# Reading the interface between a minibinder and A7TQS6

The target is the protein with UniProt accession A7TQS6, or possibly one domain of it.

Target sequence: MNEDGSVCNKILIAFQDNDQIANLKESVLGEVFRLDKANTNHDENIIKGLTWSTKYYEVRYDLYVDTFDDFEEWCKDLISSEYDDLREVLSGIIVIDSYTMEKDKIDQNKLLGQLGSVLQDKFFVFMNTNKDISQDVIDELNDDNSMQLTSDSGNSVEIINYHNVSNLKLNQYNEKIGFERVREIIDTCEWSGGHRVQTVEAKADSTDVDLESVFNRLKEARLKYLEIEDEDEREQFALEISNEFAEFLQ

The starting design, a helical minibinder of 100 residues: MSTEELLEELQRLWEEAHSLDDPEKFRELLERMLELAQEAMELAENTEDPELREEFREAMENLIQFIQRAIDAVDNGDLSNADHNLMDIILLMEIYENLF

Computed backbone of the complex, before any changes:
């Protein structure tokens, strides 16, 4: 519970149960959440009191670690109305599983689309462990998802390759990939209760800011962020908005 | 027992259940959690605000549903699904903490 009585920010991360799960947990928790392998209890389902820090803000959050056998069954539960309260408290969800495009099996892309419609302003990342799916294919899948109309929140599912087979830092659209992209999504998600972290220069030049103007600016920024196709422009835009928000939330 | 004490006991039982390898003891702890949630529903009738009373009752009914799903999973030998439902139970208890 936050000091003001609100529910603490929460991220759910879920791993498909397989022979590599211990290695996957260590890698993902270490790279995304900076959990030290020497001090991390990898079998712990709940890790409370974590801090997510950027140069513009800090927030507190809890991390919930789940395991599942079958993504379809897990996903159908998460979509169901019994999970409405659970979905509402989450800032976002990360799933680690092998993506498949097999026509004879459950269409994972349809399930991911259904998730996008119920999550709205929550992020959802599918971290694909299937080495046979190239970054170009992932990029095409994500493009197809973004071309579908989403809810007014504009949130959609993003598929991110766990493995960096080509050893590149950017995809064909100059967008971040892998763990760097996951961290970028978390940097820009909807948090509550954040503390602004002032830069030295911003602290010296602070000015009066109209609260209504800032809220209107943030609303416009969300719409523009979703419309920007170029990754470098999108990243710069998100950074600029984070700077303005951090200065206001002082 | 107060509602806050009931929530603390539910959380303690979850921590004990999470560490167990014995399905029969795991099931016994889930049954105790079910009894506590049903007891919490009875306490909801002491809530004077009708809207808060209904909110608390609905929250406990949802929590009971997940506890029963966990018990059913253990009875079917599906311990992975039981663990999944147990994690959902702890998340629900934290969400509903503001009702206590």
């Amino acid at each position: 519970m936050n000091e003001d009585g609100s529910v603490c920010n929460k991220i759910l991360i879920a791993f498909q149960d397989n022979d590599q799960i211990a290695n996957l947990k260590e890698s993902v928790l270490g790279e995304v959440f900076r959990l030290d392998k020497a001090n991390t209890n990898h079998d712990e389902n709940i890790i409370k009191g974590l801090t997510w820090s950027t140069k513009y803000y800090e927030v507190r959050y809890d991390l919930y670690v789940d395991t599942f056998d079958d993504f379809e069954e897990w996903c159908k539960d998460l979509i169901s109305s019994e999970y409405d309260d659970l979905r509402e408290v989450l800032s976002g969800i990360i799933v680690i599983d092998s993506y498949t495009m097999e026509k004879d099996k459950i269409d994972q892309n349809k399930l991911l689309g259904q998730l996008g419609s119920v999550l709205q302003d929550k992020f959802f990342v599918f971290m694909n462990t299937n080495k046979d799916i190239s970054q170009d294919v992932i990029d095409e899948l994500n493009d197809d998802n973004s071309m579908q109309l989403t809810s007014d929140s504009g949130n959609s599912v993003e598929i991110i390759n766990y493995h960096n087979v080509s050893n590149l830092k950017l995809n064909q659209y100059n967008e971040k990939i892998g763990f760097e992209r996951v961290r970028e999504i978390i940097d820009t998600c909807e948090w509550s209760g954040g503390h602004r972290v002032q830069t030295v220069e911003a602290k010296a030049d602070s000015t009066d800011v109209d609260l209504e103007s800032v809220f209107n600016r943030l609303k416009e920024a969300r719409l523009k962020y979703l419309e920007i196709e170029d990754e470098d422009e999108r990243e710069q835009f998100a950074l600029e908005i984070s700077n303005e928000f951090a200065e206001f939330l002082q | 027992m107060s509602t806050e004490e009931l929530l603390e006991e539910l959380q303690r039982l979850w921590e004990e259940a999470h560490s167990l390898d014995d399905p029969e003891k795991f099931r016994e702890l889930l049954e105790r959690m079910l009894e506590l949630a049903q007891e919490a529903m009875e306490l909801a009738e002491n809530t004077e605000d009708p809207e808060l009373r209904e909110e608390f009752r609905e929250a406990m009914e949802n929590l009971i549903q997940f506890i029963q799903r966990a018990i059913d999973a253990v009875d079917n030998g599906d311990l992975s699904n039981a663990d999944h439902n147990l994690m959902d139970i702890i998340l629900l208890m934290e969400i509903y903490e503001n009702l206590f």

The site combines strands bearing target K10, K48, Y64 and D66, a helical stretch bearing target E82, Y83, D85 and L86, and a loop bearing target I46. The binder meets it mainly with helix 4, helped by helices 1 and 3. Target residues are always marked as such, and all others belong to the binder.

Every structure and outcome here is a computed prediction, untested by experiment. Each mutant is compared with its parent sequence, the best design up to that point.

## 1. F66M and Y96N

With F66M and Y96N applied, binding is predicted to weaken. In the parent sequence, F66 on helix 3 rests against target E82 and Y83, while Y96 on helix 4 hydrogen-bonds to target D85. Without these two aromatic residues, the binder cannot be placed reliably. Either substitution could be responsible, and neither is kept.

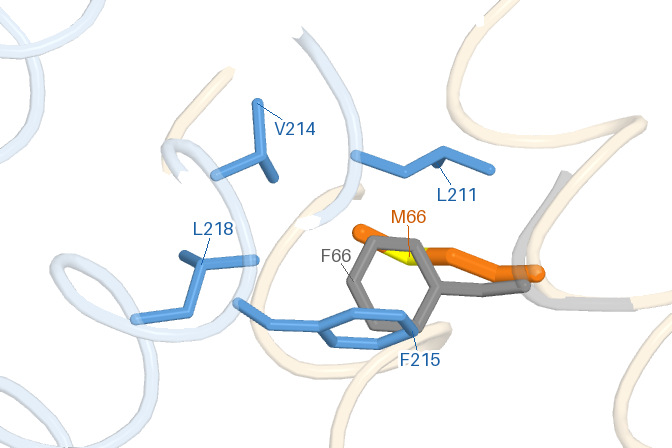
F66M near target L211, V214, F215 and L218, with the parent overlaid on the mutant's pose, the old side chain in gray, the new one in orange and target residues in blue. Only one of the repeated predictions is pictured each time, with dashes for its possible hydrogen bonds; the text counts only contacts that most of the models share.

## 2. H84K and E94M

If the binder receives H84K and E94M, it is expected to bind less strongly. Both positions lie on helix 4, where H84 hydrogen-bonds to target D66, and E94 forms salt bridges with target K10 and K48 and a hydrogen bond with target Y64. The mutant has no dependable pose. Uncharged methionine cannot replace those salt bridges, a plausible cost that cannot be separated from the effect of H84K. The starting design remains the parent sequence.

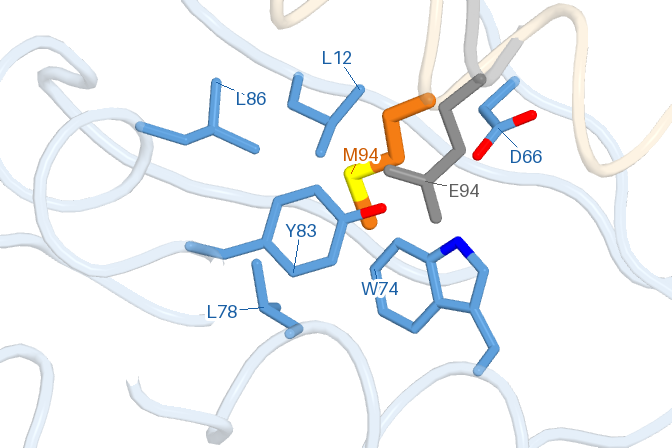
E94M in an overlay of parent and mutant, with target L12, D66, W74, L78, Y83 and L86.

## 3. H18R and H84R

The bottom line on H18R with H84R is improved predicted binding. On helix 1, both H18 and R18 merely brush the loop around target N45. Position 84 changes more: where histidine hydrogen-bonds to target D66, arginine lies against target D66 and W74, forms a salt bridge with target D77 and hydrogen-bonds to target Y83. Elsewhere, M87 gains packing against target I46, and E94 loses its packing against target K10.

A long, positive side chain seems well suited to this acidic and aromatic patch, although neither substitution is tested alone. Both are carried forward.

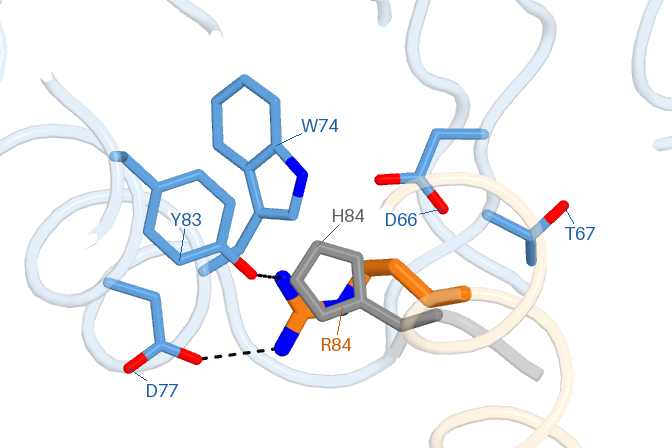
H84R with target D66, T67, W74, D77 and Y83.

## 4. R69T

What R69T does to predicted binding, relative to the parent sequence, is reduce it sharply. R69 on helix 3 only grazes target E82 and Y83, yet with a short threonine there, no reliable pose emerges. Such light contacts do not explain so large a loss. R69 stays.

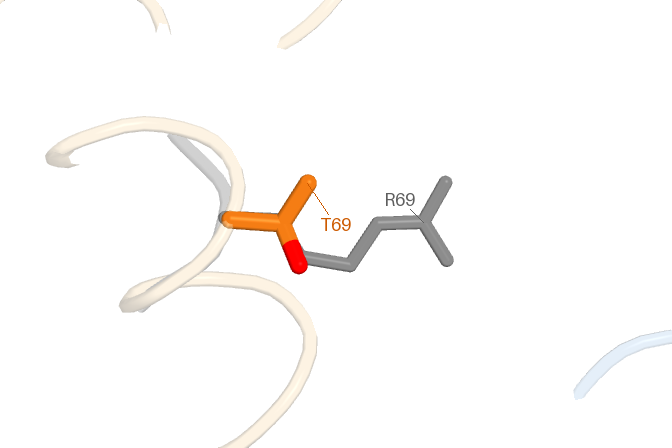
R69T, with the parent overlaid on the mutant's pose.

## 5. Y96G

Consider Y96G, which greatly worsens modelled binding. Near the end of helix 4, Y96 leans on target D85 and hydrogen-bonds to it, whereas the mutant's placement is uncertain. Glycine removes the side chain and also tends to destabilize helices, so both effects may contribute. The parent sequence is unchanged.

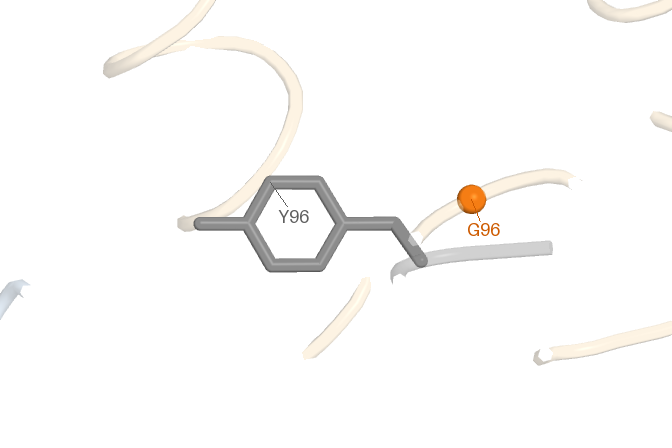
Y96G in an overlay of parent and mutant.

## 6. R69M

With R69M applied, computed binding is much reduced. The light contact with target E82 and Y83 again gives way to a complex that cannot be modelled with confidence. Methionine retains much of arginine's length, so length alone appears insufficient. Positive charge or hydrogen bonding near this acidic surface may be what both replacements lack. R69 is retained.

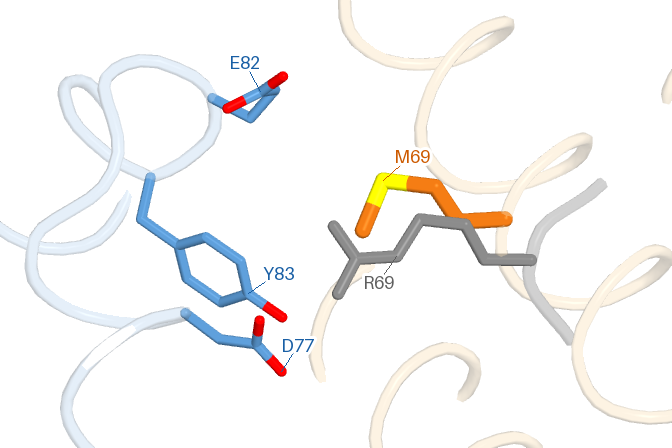
R69M with target D77, E82 and Y83.

## 7. Y96L

If the binder carries Y96L, it is predicted to bind far less strongly. No trustworthy pose remains, even though leucine is bulky and favors helices, so glycine's flexibility is unlikely to be the whole story at this position. Tyrosine's ring and hydroxyl probably meet target D85 in a way that leucine, glycine and asparagine cannot copy. Y96 stays.

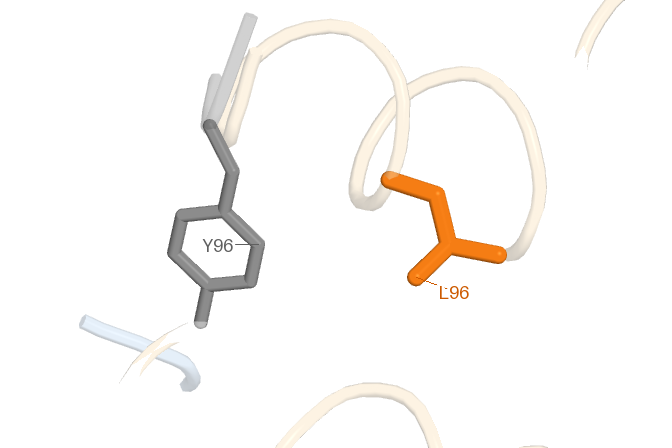
Y96L, with the parent superimposed on the mutant's pose.

## 8. S80H

The verdict on S80H is slightly poorer predicted binding. S80 on helix 4 has no consistent partner, whereas histidine lies against target T67 and F68 and hydrogen-bonds to their backbone. The binder shifts, bringing W14 to target F215 and R18 to target L211, while R84 loses its packing against target D66. Added contacts need not improve a design, perhaps because they disturb existing ones. S80H is set aside.

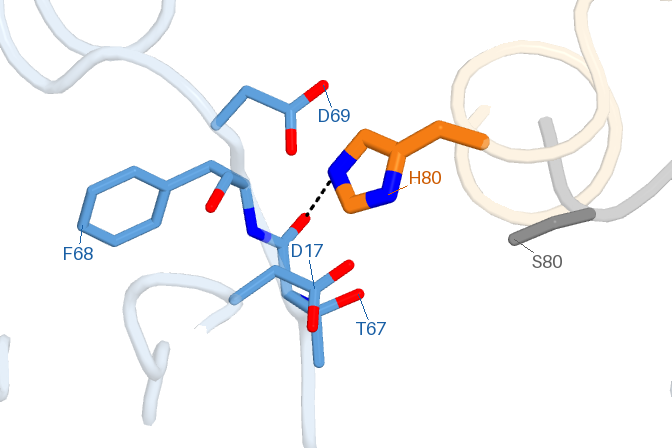
S80H in an overlay, with target D17, T67, F68 and D69.

## 9. S80K

What S80K does to modelled binding is improve it. Unlike serine, lysine reaches target D17 and D69 and forms salt bridges with both. The pose moves here too: R84 gives up its salt bridge to target D77 and its hydrogen bond to target Y83, and bonds to the backbone of target T67. Since the mostly neutral histidine does not help, the benefit probably comes from placing a positive charge beside these aspartates. S80K joins the parent sequence.

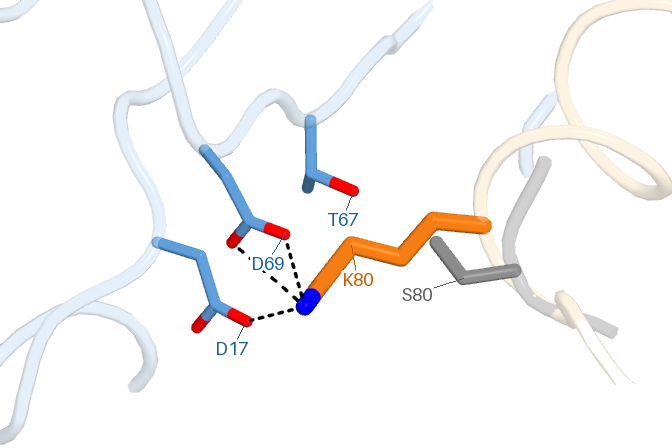
S80K in an overlay, with target D17, T67 and D69.

## 10. F56Y

Take F56Y, which probably worsens predicted binding. Neither residue at this helix 3 position touches the target consistently, but the pose changes. N62 loses its hydrogen bond to the backbone of target E82, and R84 trades its bonds with target D66 and T67 for contacts with target W74 and D77. Any cost therefore seems indirect. F56 is kept.

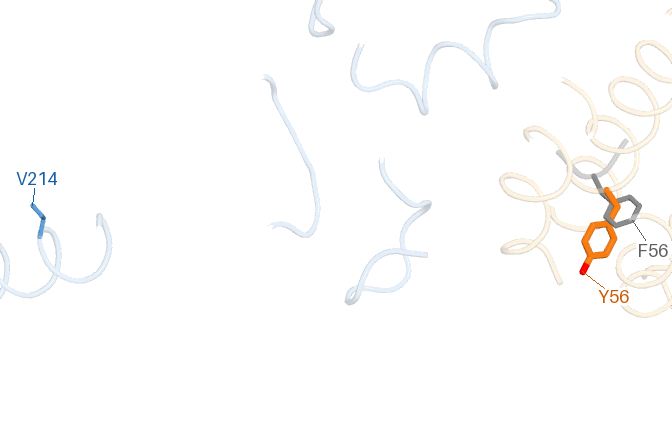
F56Y with target V214.

## 11. D88W

With D88W applied, binding is expected to be enhanced. In the middle of helix 4, D88 sits against target Y83 and L86 and hydrogen-bonds to that tyrosine. Tryptophan forgoes the bond but keeps both packing partners and, with a shift in pose, reaches target L12. A large ring likely suits this mostly nonpolar patch better than a carboxylate, which is costly to remove from water. D88W is carried forward.

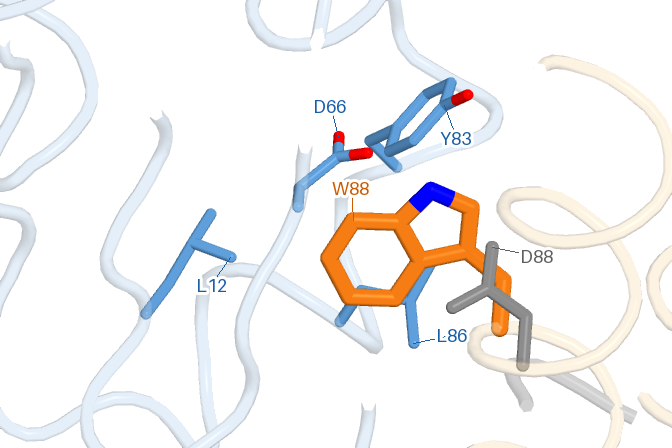
D88W in an overlay, with target L12, D66, Y83 and L86.

## 12. D83M and I90E

If D83M and I90E are both introduced on helix 4, the binder is predicted to bind more strongly. Position 83 only skims target N45, before and after. E90 preserves isoleucine's packing against target I46, and adds a salt bridge to target K48 along with packing and a hydrogen bond to target Y64. Farther away, W14 settles against target I46, R18 pairs with target E44, and Q65 hydrogen-bonds to target E82.

The contacts change more at position 90, but removing a negative charge at 83 could also matter, so the credit belongs to the pair. Both enter the parent sequence.

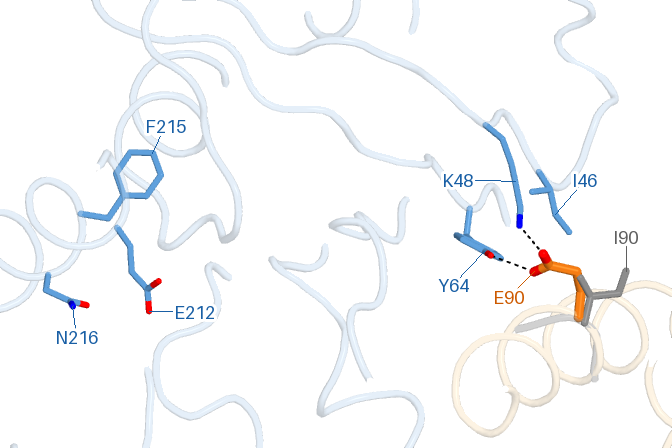
I90E with target I46, K48, Y64, E212, F215 and N216.

## 13. N98D

The bottom line on N98D is that predicted binding is essentially unaffected. At the end of helix 4, asparagine brushes target G5, and aspartate brushes target M1 and G5. K80 gains contact with target T67, while N62 loses its bond to the backbone of target E82. Position 98 seems too peripheral to matter much, and N98 stays.

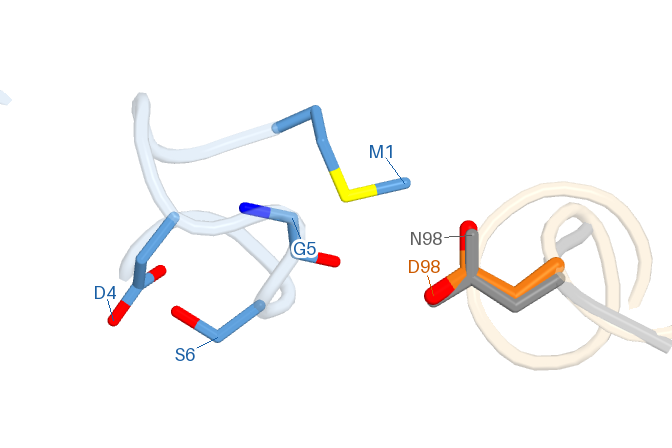
N98D with target M1, D4, G5 and S6.

## 14. E90H

What E90H does to computed binding is next to nothing. Histidine still rests on target I46 and hydrogen-bonds to target Y64, but loses the packing against that tyrosine and the salt bridge to target K48. Meanwhile, E94 gains a hydrogen bond to the backbone of target M1, and Q65 loses its bond to target E82. The salt bridge from position 90 thus appears dispensable. With no clear gain, the parent sequence keeps E90.

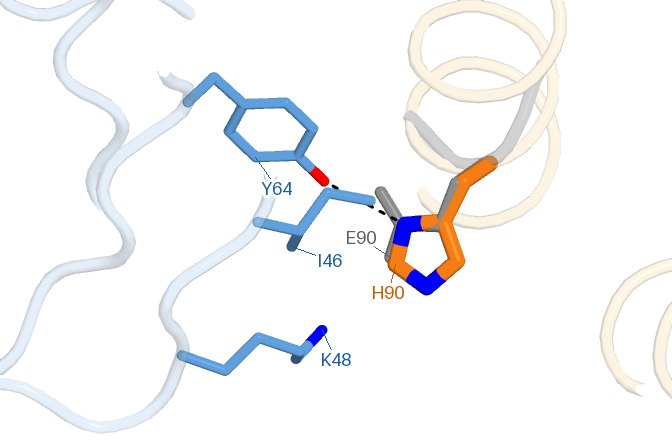
E90H with target I46, K48 and Y64.

## 15. E94A

Consider E94A, which worsens predicted binding. E94 touches target V7 and forms salt bridges with target K10 and K48, whereas alanine scarcely reaches target V7 and K10. N62 and F66 also lose contacts with target E82, although R18 and I95 gain contacts with target N45 and D85, respectively.

Glutamate here lies near the like-charged target D62, but attraction to the lysines apparently outweighs that repulsion. This agrees with the paired mutant containing E94M. E94 is retained.

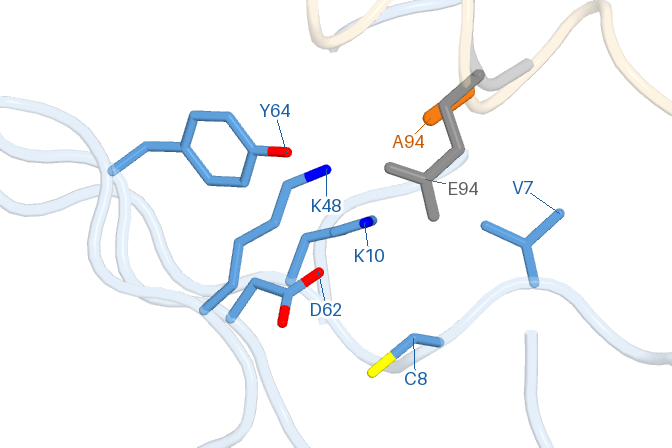
E94A with target V7, C8, K10, K48, D62 and Y64.

## 16. E90Q

With E90Q applied, modelled binding is roughly maintained. Glutamine, similar in shape but neutral, keeps the contacts with target I46 and Y64 and drops the salt bridge to target K48. New links join R18 to target N45, E55 to target N2, and R69 to target D77. Glutamate, histidine and glutamine all touch target I46 and hydrogen-bond to target Y64, which may be why they fare alike. The parent sequence stands.

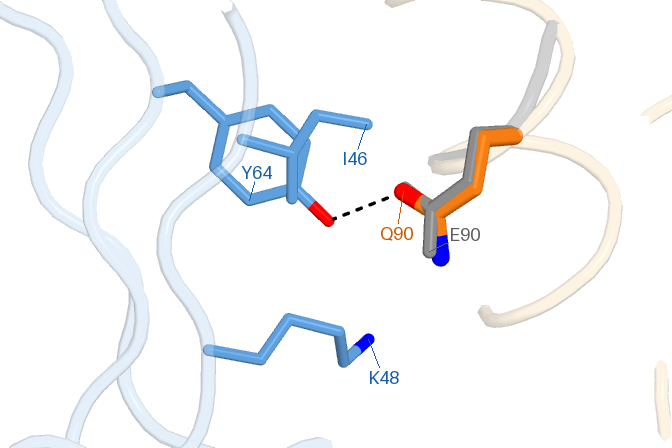
E90Q with target I46, K48 and Y64.

## What this target wants from a binder

The best design is mutant 12, which carries H18R, S80K, D83M, H84R, D88W and I90E. Its interface is modelled confidently, and its predicted binding is far better than that of the starting design.

Final sequence: MSTEELLEELQRLWEEARSLDDPEKFRELLERMLELAQEAMELAENTEDPELREEFREAMENLIQFIQRAIDAVDNGDLKNAMRNLMWIELLMEIYENLF

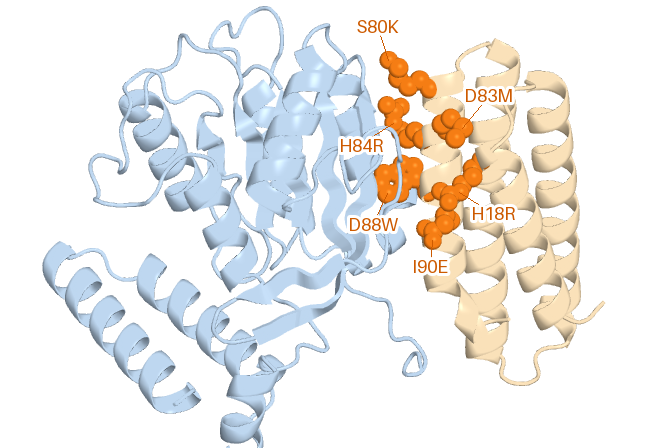
The whole final complex, with the target in pale blue, the binder in pale orange and side chains that differ from the start as orange spheres.

The predictions favor a hydrophobic center on helix 4. M87, W88, L91, L92 and I95 cover a surface that includes target L12, I46, Y64, Y83, L86 and V89, supported by W14 and F66. At position 88, a large aromatic ring is preferred to aspartate.

Around that center, they favor complementary charges: K80 for target D17 and D69, and E94 for target K10 and K48. R84 and R18, tested only together, face target D66 and E44, respectively. Position 90 accepts charged or neutral side chains that hydrogen-bond to target Y64. Along the target's helical stretch, the predictions call for tyrosine at 96, beside target D85, and arginine at 69, which hydrogen-bonds to target Y83 in the final model. N62 and Q65 add hydrogen bonds to target E82.

The substitutions to avoid most are those at R69 and Y96, which bring the largest predicted losses. The predictions also argue against removing the charge at 94, mildly against histidine at 80, and tentatively against tyrosine at 56.